The binder covers a largely helical surface of the pyruvate formate lyase activating enzyme from Demequina, where aromatic and proline side chains lie beside polar and acidic ones. All structures here are models, and every effect on binding is a prediction drawn from them, not a measurement.

Target sequence: MTTTEIDLTAIASQTADSLVIADFLSSCTHAWPGRIAATVTLQGCPWLCAYCGTPESHDPTGEGTVAWQRVREQLESHRGLVDAVVFGGGEPARQDGLLPAIREARALGYAVGLHTMGAHPGRLASVIPSVDWVRFDLKGTPGMYEHITGSDTAGFQAWASLEAIHESGVDYEVQLIVDPTVHTRENVLATVREVIHRGFHAPVLQQPRRAGASAGYRRALRNRGLYDVISHEDLPDLARR

Starting minibinder, 66 residues: MNERLKKIAKELEKMTDFDEIIAYQKENGLEVDEIEEAAFEAFSEKYDSDTIEDFYLYLKMVLKNN

Folding the sequences together gives this model.
């Protein structure tokens, strides 16, 4: 913008009402360990994972299913019943309305959590000061990301985001979904070792999720899970969900 | 343009392994500022400014504690 011009599109997109929301749950016991939280699933992700297809909430062209105004009304009416809100979805930092929505939730008295895969380190860094907890979805070492996501910048973006989360001092968890369609034992071990070597929080190992997944992904996954990649003897000190 | 920085930038473009970058720094006697400047040069023709900043943050993480 020149010193005399205003980008009206950018201004319009910087309110919470601009959010495209794929789903809203008024309470969830799994989004933030130790809390019962409302969840706001934002539409769209900049990455295209090769093996799982595009979940309905990850399509950046999706129109969403609920307006922020409706979410705001639900949060207002449920104060005292649920005391936390988690923003997630595809990649929530993709939408400019995220920070304004976080501020609205905080003004209502909610603690705020964020689920992110870290596609936008700069945007994430601007949001973190308003967030109480982060779950970071780590996919692998930096070199694994192009194959997993289709993006040749995703690896360094994700790891820069993890560093920003760590350096901010925000409370956070690193989640590593151990997925037999993309992971080997060796690259899971290498990923965990690098996380620990860098002094980041030790990852929580997670089963791949079949619910809501595309038919193509479910066929590729078959009946496999975390223990088809690593054994109980591997990484014995890490939590598993 | 510093021809040394151009050479460094071209080598860094090839590297995605943390230990490889650290080893390169040590083997060539490079200052941290030189690596950072070369990183911006390596990506300036290929990516927009936000992506270059993302890569700067990534290299800063990799080179920390060297």
């Amino acid at each position: 913008m020149t010193t005399t011009e205003i980008d009206l599109t950018a201004i319009a997109s910087q309110t919470a009402d601009s959010l495209v929301i794929a789903d809203f749950l008024s309470s969830c016991t799994h989004a933030w360990p130790g809390r019962i939280a409302a969840t706001v699933t934002l539409q769209g992700c900049p990455w295209l994972c090769a093996y799982c297809g595009t979940p309905e909430s990850h399509d950046p062209t999706g129109e969403g299913t609920v307006a922020w105004q409706r979410v705001r009304e639900q949060l207002e009416s449920h104060r005292g019943l649920v005391d936390a809100v988690v923003f997630g979805g595809g990649e929530p930092a993709r939408q400019d309305g995220l920070l304004p929505a976080i501020r609205e939730a905080r003004a209502l008295g909610y603690a705020v959590g964020l689920h992110t895969m870290g596609a936008h380190p700069g945007r994430l860094a601007s949001v973190i000061p308003s967030v109480d907890w982060v779950r970071f979805d780590l996919k692998g070492t930096p070199g694994m990301y192009e194959h997993i996501t289709g993006s040749d910048t995703a690896g360094f973006q994700a790891w820069a985001s993890l560093e920003a989360i760590h350096e901010s001092g925000v409370d956070y968890e690193v989640q590593l979904i151990v997925d037999p369609t993309v992971h080997t034992r060796e690259n899971v071990l290498a990923t965990v070792r690098e996380v620990i070597h860098r002094g980041f929080h030790a990852p929580v190992l997670q089963q791949p999720r079949r619910a809501g997944a595309s038919a193509g992904y479910r066929r590729a996954l078959r009946n496999r899970g975390l223990y088809d990649v690593i054994s109980h003897e591997d990484l014995p000190d890490l939590a598993r969900r | 343009m510093n021809e040394r920085l151009k050479k460094i930038a071209k080598e860094l473009e090839k590297m995605t392994d943390f230990d490889e970058i650290i080893a390169y720094q040590k083997e060539n006697g490079l200052e941290v500022d030189e690596i950072e400047e070369a990183a911006f040069e390596a990506f300036s023709e290929k990516y927009d400014s936000d992506t270059i900043e993302d890569f700067y943050l990534y290299l800063k993480m990799v080179l920390k504690n060297n």

The binder meets the target mainly through its helix 4, where Thr51, Asp54, Phe55 and Tyr58 gather around the target's Phe156 and Met61 lies against the target's Trp159 and Glu163. The binder's Phe18, Tyr47 and Lys64 add flanking contacts. Each design is built from the current lead and compared with it, beginning with the starting sequence.

## Design 1: D54T/F55M

Following D54T/F55M, predicted binding to the target is greatly reduced. In the current lead, binder Asp54 packs against the target's Pro121, Phe156 and Gln157 and hydrogen bonds to Gln157, while Phe55 rests on Phe156. The variant has no reliably modeled binding position. Threonine removes a charge and methionine an aromatic ring, and either loss could be responsible.

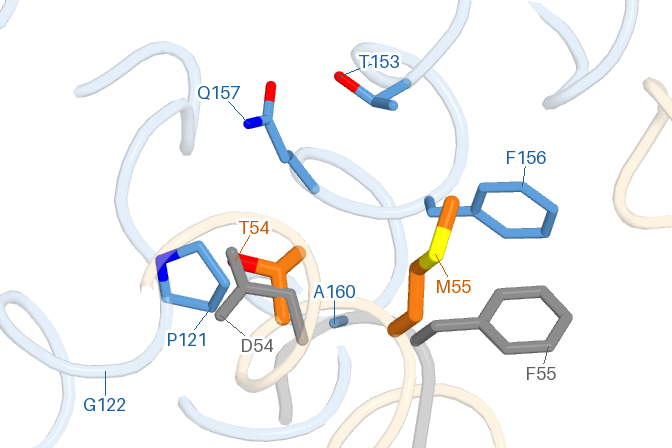
D54T/F55M near target Pro121, Phe156 and Gln157, with old side chains in gray, new ones in orange and target residues in blue. Throughout, dashed lines are the polar contacts of just the one model drawn; only those that persist from model to model count as bonds in the text.

## Design 2: A42I

Versus the current lead, A42I is predicted to bind about equally well. Position 42 lies in binder helix 3, and neither alanine nor isoleucine makes steady contact with the target. The extra hydrophobic bulk appears to be tolerated without adding to the interface, and the change is not kept.

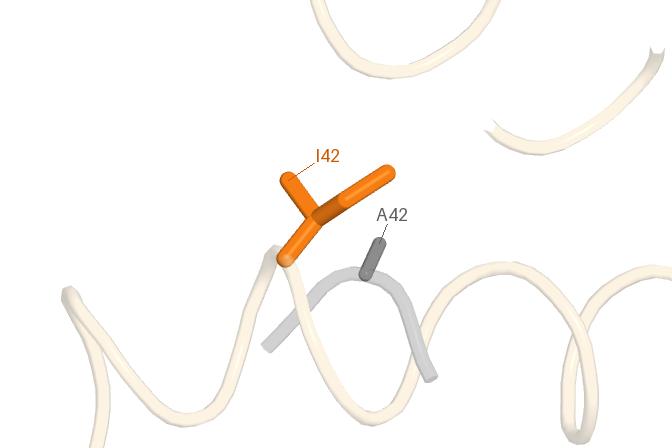
A42I, with no target residue close enough to be drawn.

## Design 3: F55M/L57F

With F55M/L57F, the modeled association with the target seems to deteriorate sharply. Binder Leu57, in helix 4, only grazes the target's Pro121 and Ala160, and no dependable complex emerges to show whether phenylalanine would reach further. Because the design also removes the Phe55 ring from target Phe156, the loss cannot be assigned to position 57.

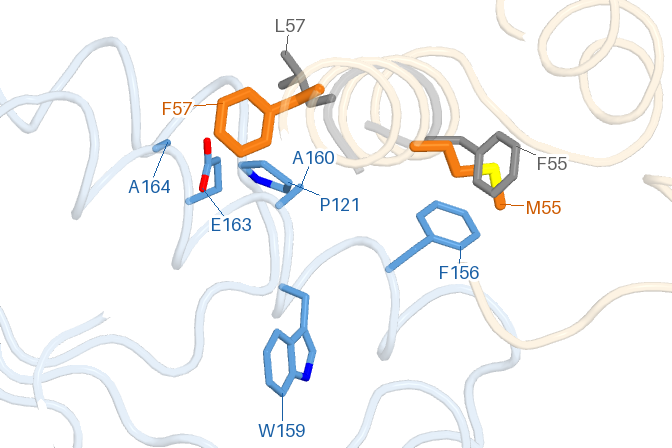
F55M/L57F near target Pro121, Phe156 and Ala160.

## Design 4: F18L/K64E

Under F18L/K64E, the interface is expected to become much weaker. In the current lead, Phe18 of binder helix 2 packs on target Pro142, and Lys64, in the loop after helix 4, forms salt bridges with target Glu163 and Glu167. The variant's placement is uncertain. A glutamate facing these acids would plausibly turn attraction into repulsion, though losing the ring that covers the proline may also matter.

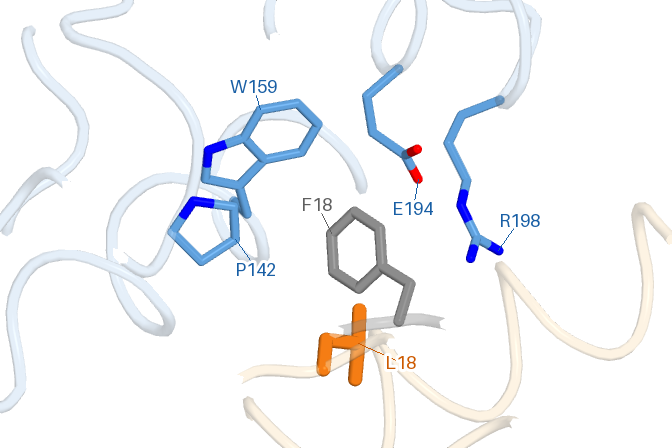
The F18L change near target Pro142 and Trp159.

## Design 5: F55M/L57E

After F55M/L57E, predicted affinity is far lower. Glutamate puts a charge where binder Leu57 brushes the nonpolar Pro121 and Ala160 of the target, and the model cannot settle on a bound arrangement. Every design containing F55M has fared similarly, which suggests that flexible methionine is a poor substitute for the ring against target Phe156. It is never tested alone, however.

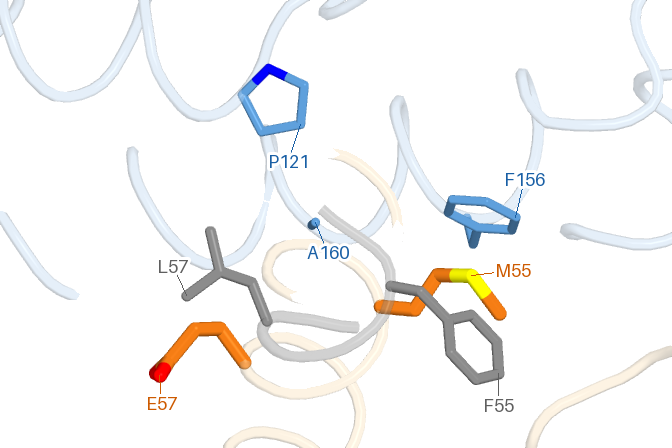
F55M/L57E near target Pro121, Phe156 and Ala160.

## Design 6: Y47S

Following Y47S, computed binding is strongly reduced. Tyr47, in the binder loop before helix 4, hydrogen bonds to target Asp152 and packs on Thr153. With serine, no well-defined complex is predicted. Serine keeps a hydroxyl but is probably too short to deliver it to the same place, and it offers little packing surface.

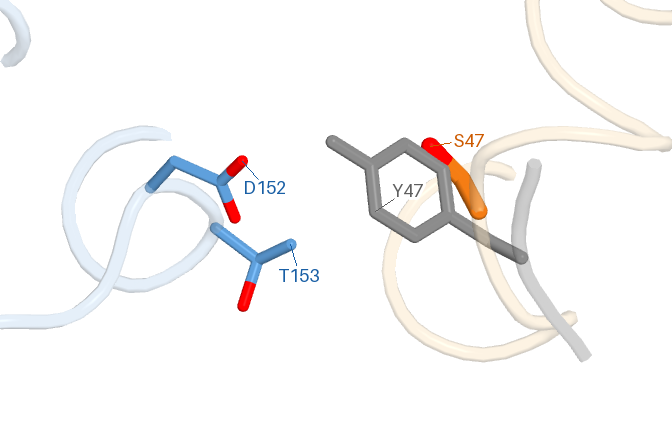
Y47S near target Asp152 and Thr153.

## Design 7: D54Q

Versus the current lead, D54Q is predicted to bind much worse. Binder Asp54 fits among the target's Pro121, Phe156 and Gln157, whereas the glutamine variant cannot be placed with confidence. Glutamine can also form hydrogen bonds, but it is longer and neutral. The bond to Gln157 may therefore depend on aspartate's short reach or its charge.

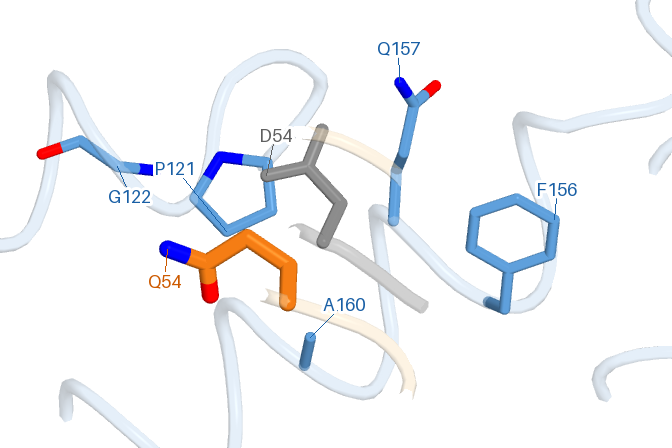
D54Q near target Pro121, Phe156 and Gln157.

## Design 8: F18H/M61V

With F18H/M61V, the predicted association seems to deteriorate severely. Histidine offers a smaller, more polar ring where binder Phe18 meets target Pro142. Valine is shorter and less suited to a helix than Met61, which stretches over target Trp159 and Glu163. Both changes could erode hydrophobic packing, but no credible bound model results, and their effects cannot be separated.

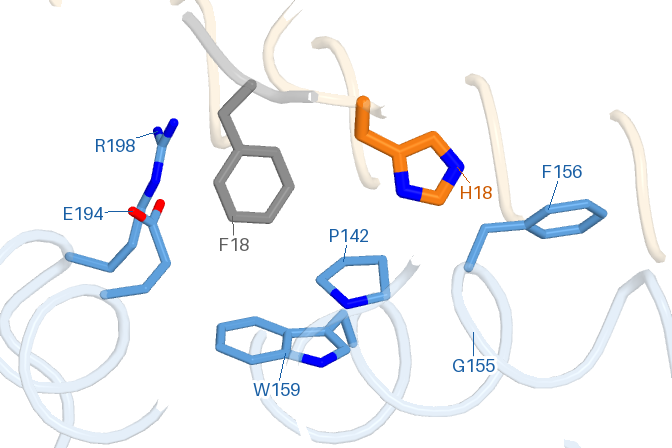
The F18H change near target Pro142, Phe156 and Trp159.

## Design 9: F55D

Under F55D, the modeled interface becomes far weaker. The packing of binder Phe55 on target Phe156 gives way to an unresolved binding position. This change isolates position 55, and the likely explanation is that a small, charged side chain cannot cover an aromatic surface and is costly to shield from water.

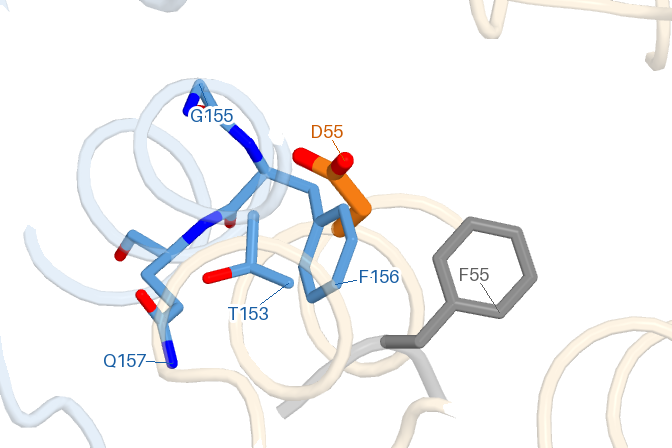
F55D near target Thr153, Phe156 and Gln157.

## Design 10: E36K

After E36K, predicted affinity is higher. Position 36, in binder helix 3, has no steady target contact as either glutamate or lysine. Elsewhere, binder Phe18 leaves target Pro142 and gains packing on Thr153. These contacts do not readily explain the gain, although reversing a charge on an acidic binder could ease longer-range repulsion from the acidic target. E36K is carried forward in the current lead.

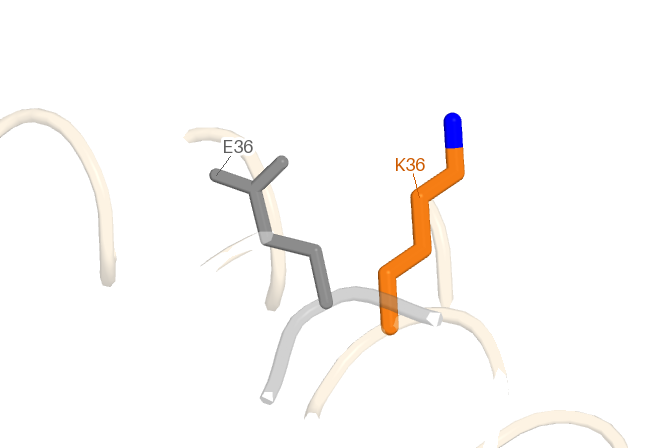
E36K, with no target residue near enough to appear.

## Design 11: F18H/K64R

Following F18H/K64R, predicted binding is greatly reduced. In the current lead, binder Phe18 packs on target Thr153 and Phe156, and Lys64 pairs with Glu163 and Glu167. The variant has no trustworthy docking position. Arginine preserves the positive charge, so the polar histidine is a reasonable suspect, but arginine's different shape could also be at fault.

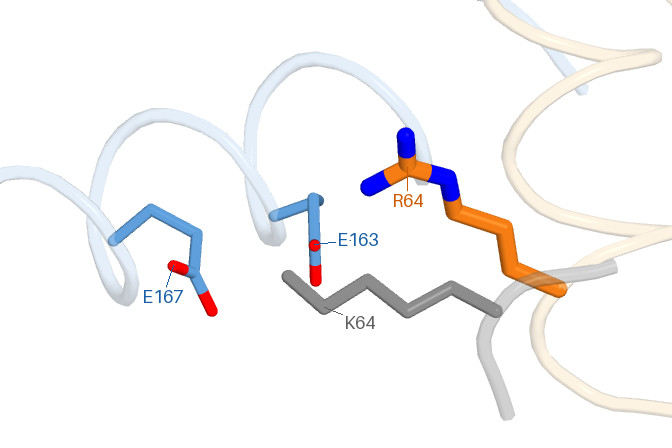
The K64R change near target Glu163 and Glu167.

## Design 12: N65H

Versus the current lead, N65H binds about equally well in the prediction. Asn65, in the binder's terminal loop, makes only glancing contact with target Arg198, and histidine makes no steady contact. Binder Met61 also loses a backbone hydrogen bond to Arg198. Neither interaction appears essential, and the change is not kept.

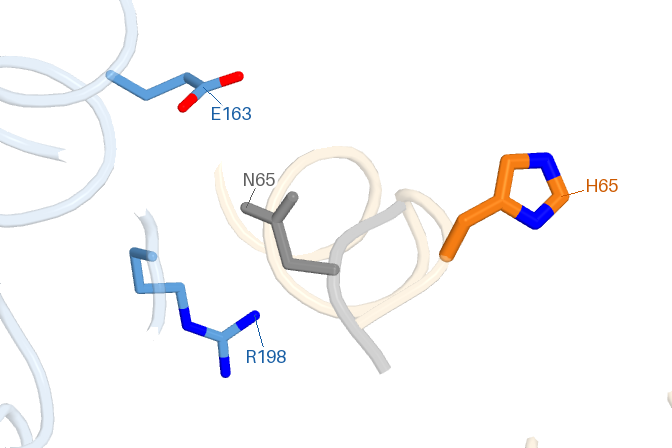
N65H near target Glu163 and Arg198.

## Design 13: F18Y/T51S

With F18Y/T51S, the computed association seems to deteriorate markedly. Binder Phe18 and Thr51 both pack on target Thr153 and Phe156 in the current lead, while the variant's position is undetermined. The changes are chemically modest, adding a hydroxyl at 18 and removing a methyl at 51. This suggests a close fit in the region, without showing which change disturbs it.

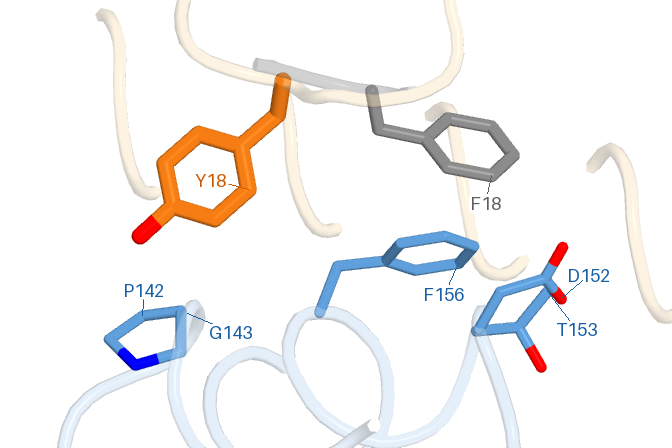
The F18Y change near target Pro142, Thr153 and Phe156.

## Design 14: M61L/V62S

Under M61L/V62S, the interface is expected to become much weaker. Binder Met61 packs on target Trp159, Glu163 and Arg198 and makes a backbone hydrogen bond to Arg198, which the neighboring Val62 only skims. No convincing complex is obtained for the variant. Branched leucine, like valine earlier, may fail to follow methionine's path across the surface, though serine could also weaken the end of helix 4.

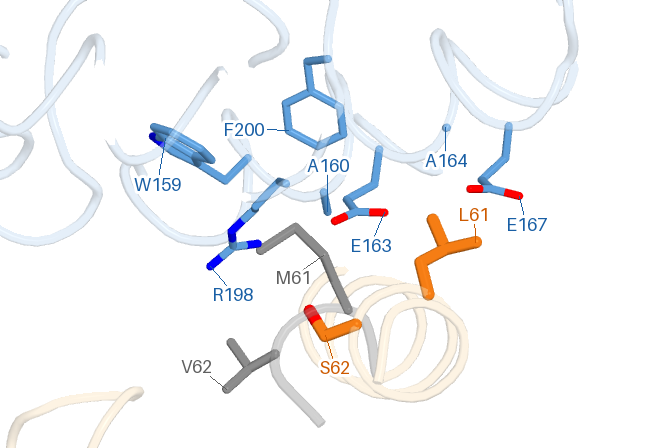
M61L/V62S near target Trp159, Glu163 and Arg198.

## Design 15: F55Y/V62L

After F55Y/V62L, predicted affinity is lower. Binder Tyr55 still packs on target Phe156, and Leu62 makes a backbone hydrogen bond to Arg198 where valine had only marginal contact. Binder Phe18, however, loses its packing on target Thr153. The decline is milder than in designs that remove the ring at 55, consistent with a preference for an aromatic residue. Which change causes it remains unclear.

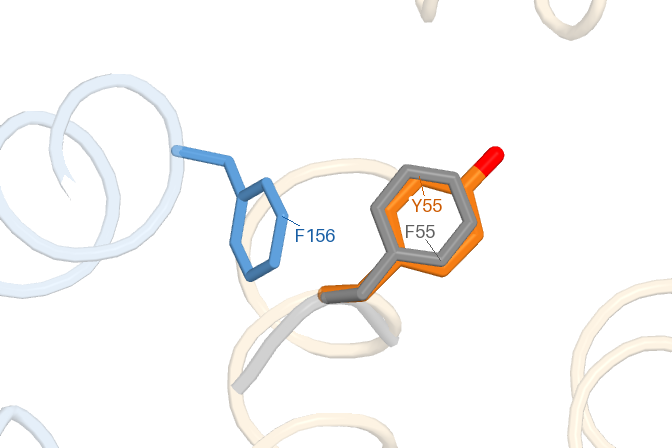
The F55Y change beside target Phe156.

## Design 16: D54L

Following D54L, modeled binding is sharply reduced. Leucine resembles binder Asp54 in its branching but cannot hydrogen bond to target Gln157, and the variant finds no reliable position on the target. Together with D54Q, this suggests that neither hydrophobic packing near target Pro121 and Phe156 nor general polarity can replace the short carboxylate.

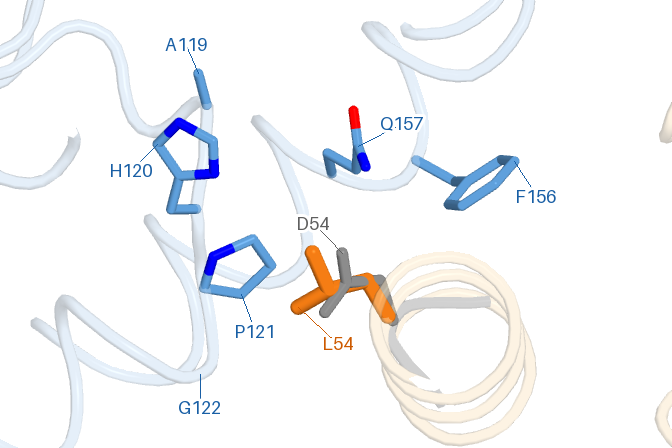
D54L near target Pro121, Phe156 and Gln157.

## Design 17: K64W

Versus the current lead, K64W is predicted to bind far worse. Tryptophan cannot reproduce the salt bridges from binder Lys64 to target Glu163 and Glu167, and the bound arrangement becomes uncertain. This change isolates position 64 and suggests that the acidic patch suits a slender cation much better than a bulky neutral ring.

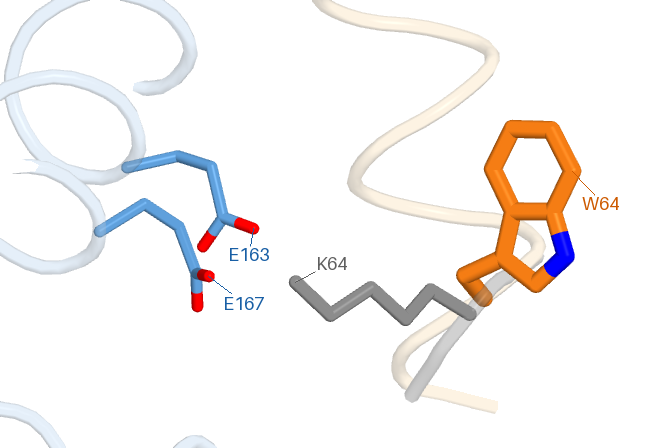
K64W near target Glu163 and Glu167.

## Design 18: Y47W/E53Y

With Y47W/E53Y, the predicted association seems to improve greatly. Binder Tyr47 packs on target Asp152 and Thr153 and hydrogen bonds to Asp152, whereas Trp47 gives up Asp152 and packs on Thr153 and Phe156. Position 53, in binder helix 4, has no steady target contact before or after. Binder Phe18 moves from target Thr153 and Phe156 to Pro142 and Trp159, and binder Thr16 gains packing on target Gly143.

The larger ring at 47 plausibly extends the hydrophobic cover over Phe156. Read alongside Y47S, this suggests that ring packing matters more than the hydrogen bond, although an indirect contribution from E53Y cannot be excluded. Both changes are kept.

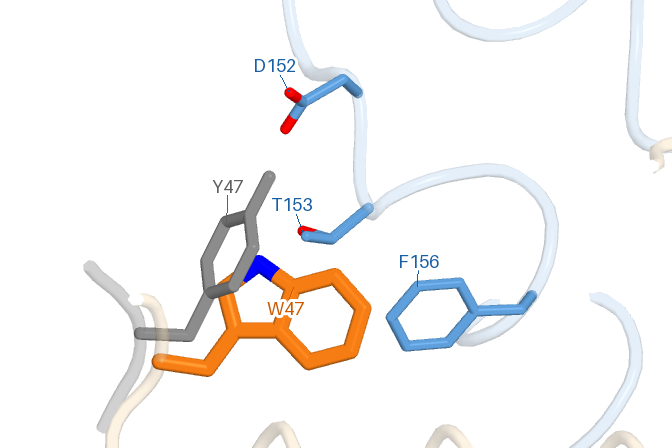
The Y47W change near target Asp152, Thr153 and Phe156.

## Final design and target preferences

The best design overall is Design 18, which carries E36K/Y47W/E53Y. It has a confidently modeled interface and is predicted to bind far better than the starting binder.

Final sequence: MNERLKKIAKELEKMTDFDEIIAYQKENGLEVDEIKEAAFEAFSEKWDSDTIYDFYLYLKMVLKNN

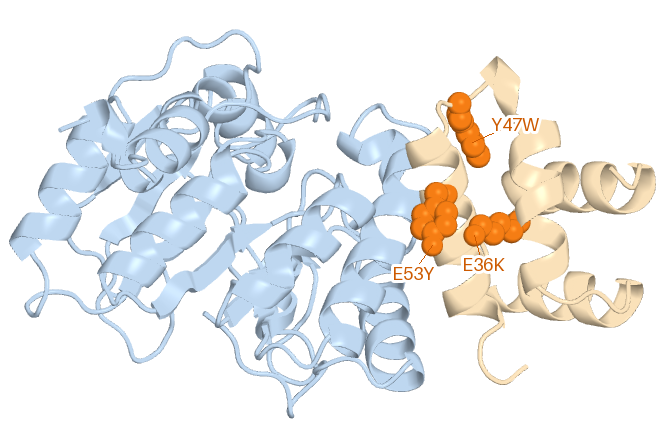
The final complex, with the target in pale blue, the binder in pale orange and side chains that differ from the start as orange spheres.

The predictions favor close, largely aromatic packing around the target's Phe156, supplied by binder Trp47, Thr51, Phe55 and Tyr58. Binder Phe18 and Tyr58 extend this cover to target Pro142 and Trp159, and the long, unbranched Met61 lies over Trp159 and Glu163. The evidence for positions 18, 51 and 61, and for tryptophan at 47, comes from paired changes, while Tyr58 is never varied.

The favored polar contacts are specific: aspartate at binder position 54 for target Gln157, and lysine at 64 for target Glu163 and Glu167. Away from the interface, lysine is preferred to glutamate at 36, while A42I and N65H make little difference. The models argue against a small side chain at 47, a longer neutral or hydrophobic one at 54, loss of the ring at 55, and loss of the positive charge at 64.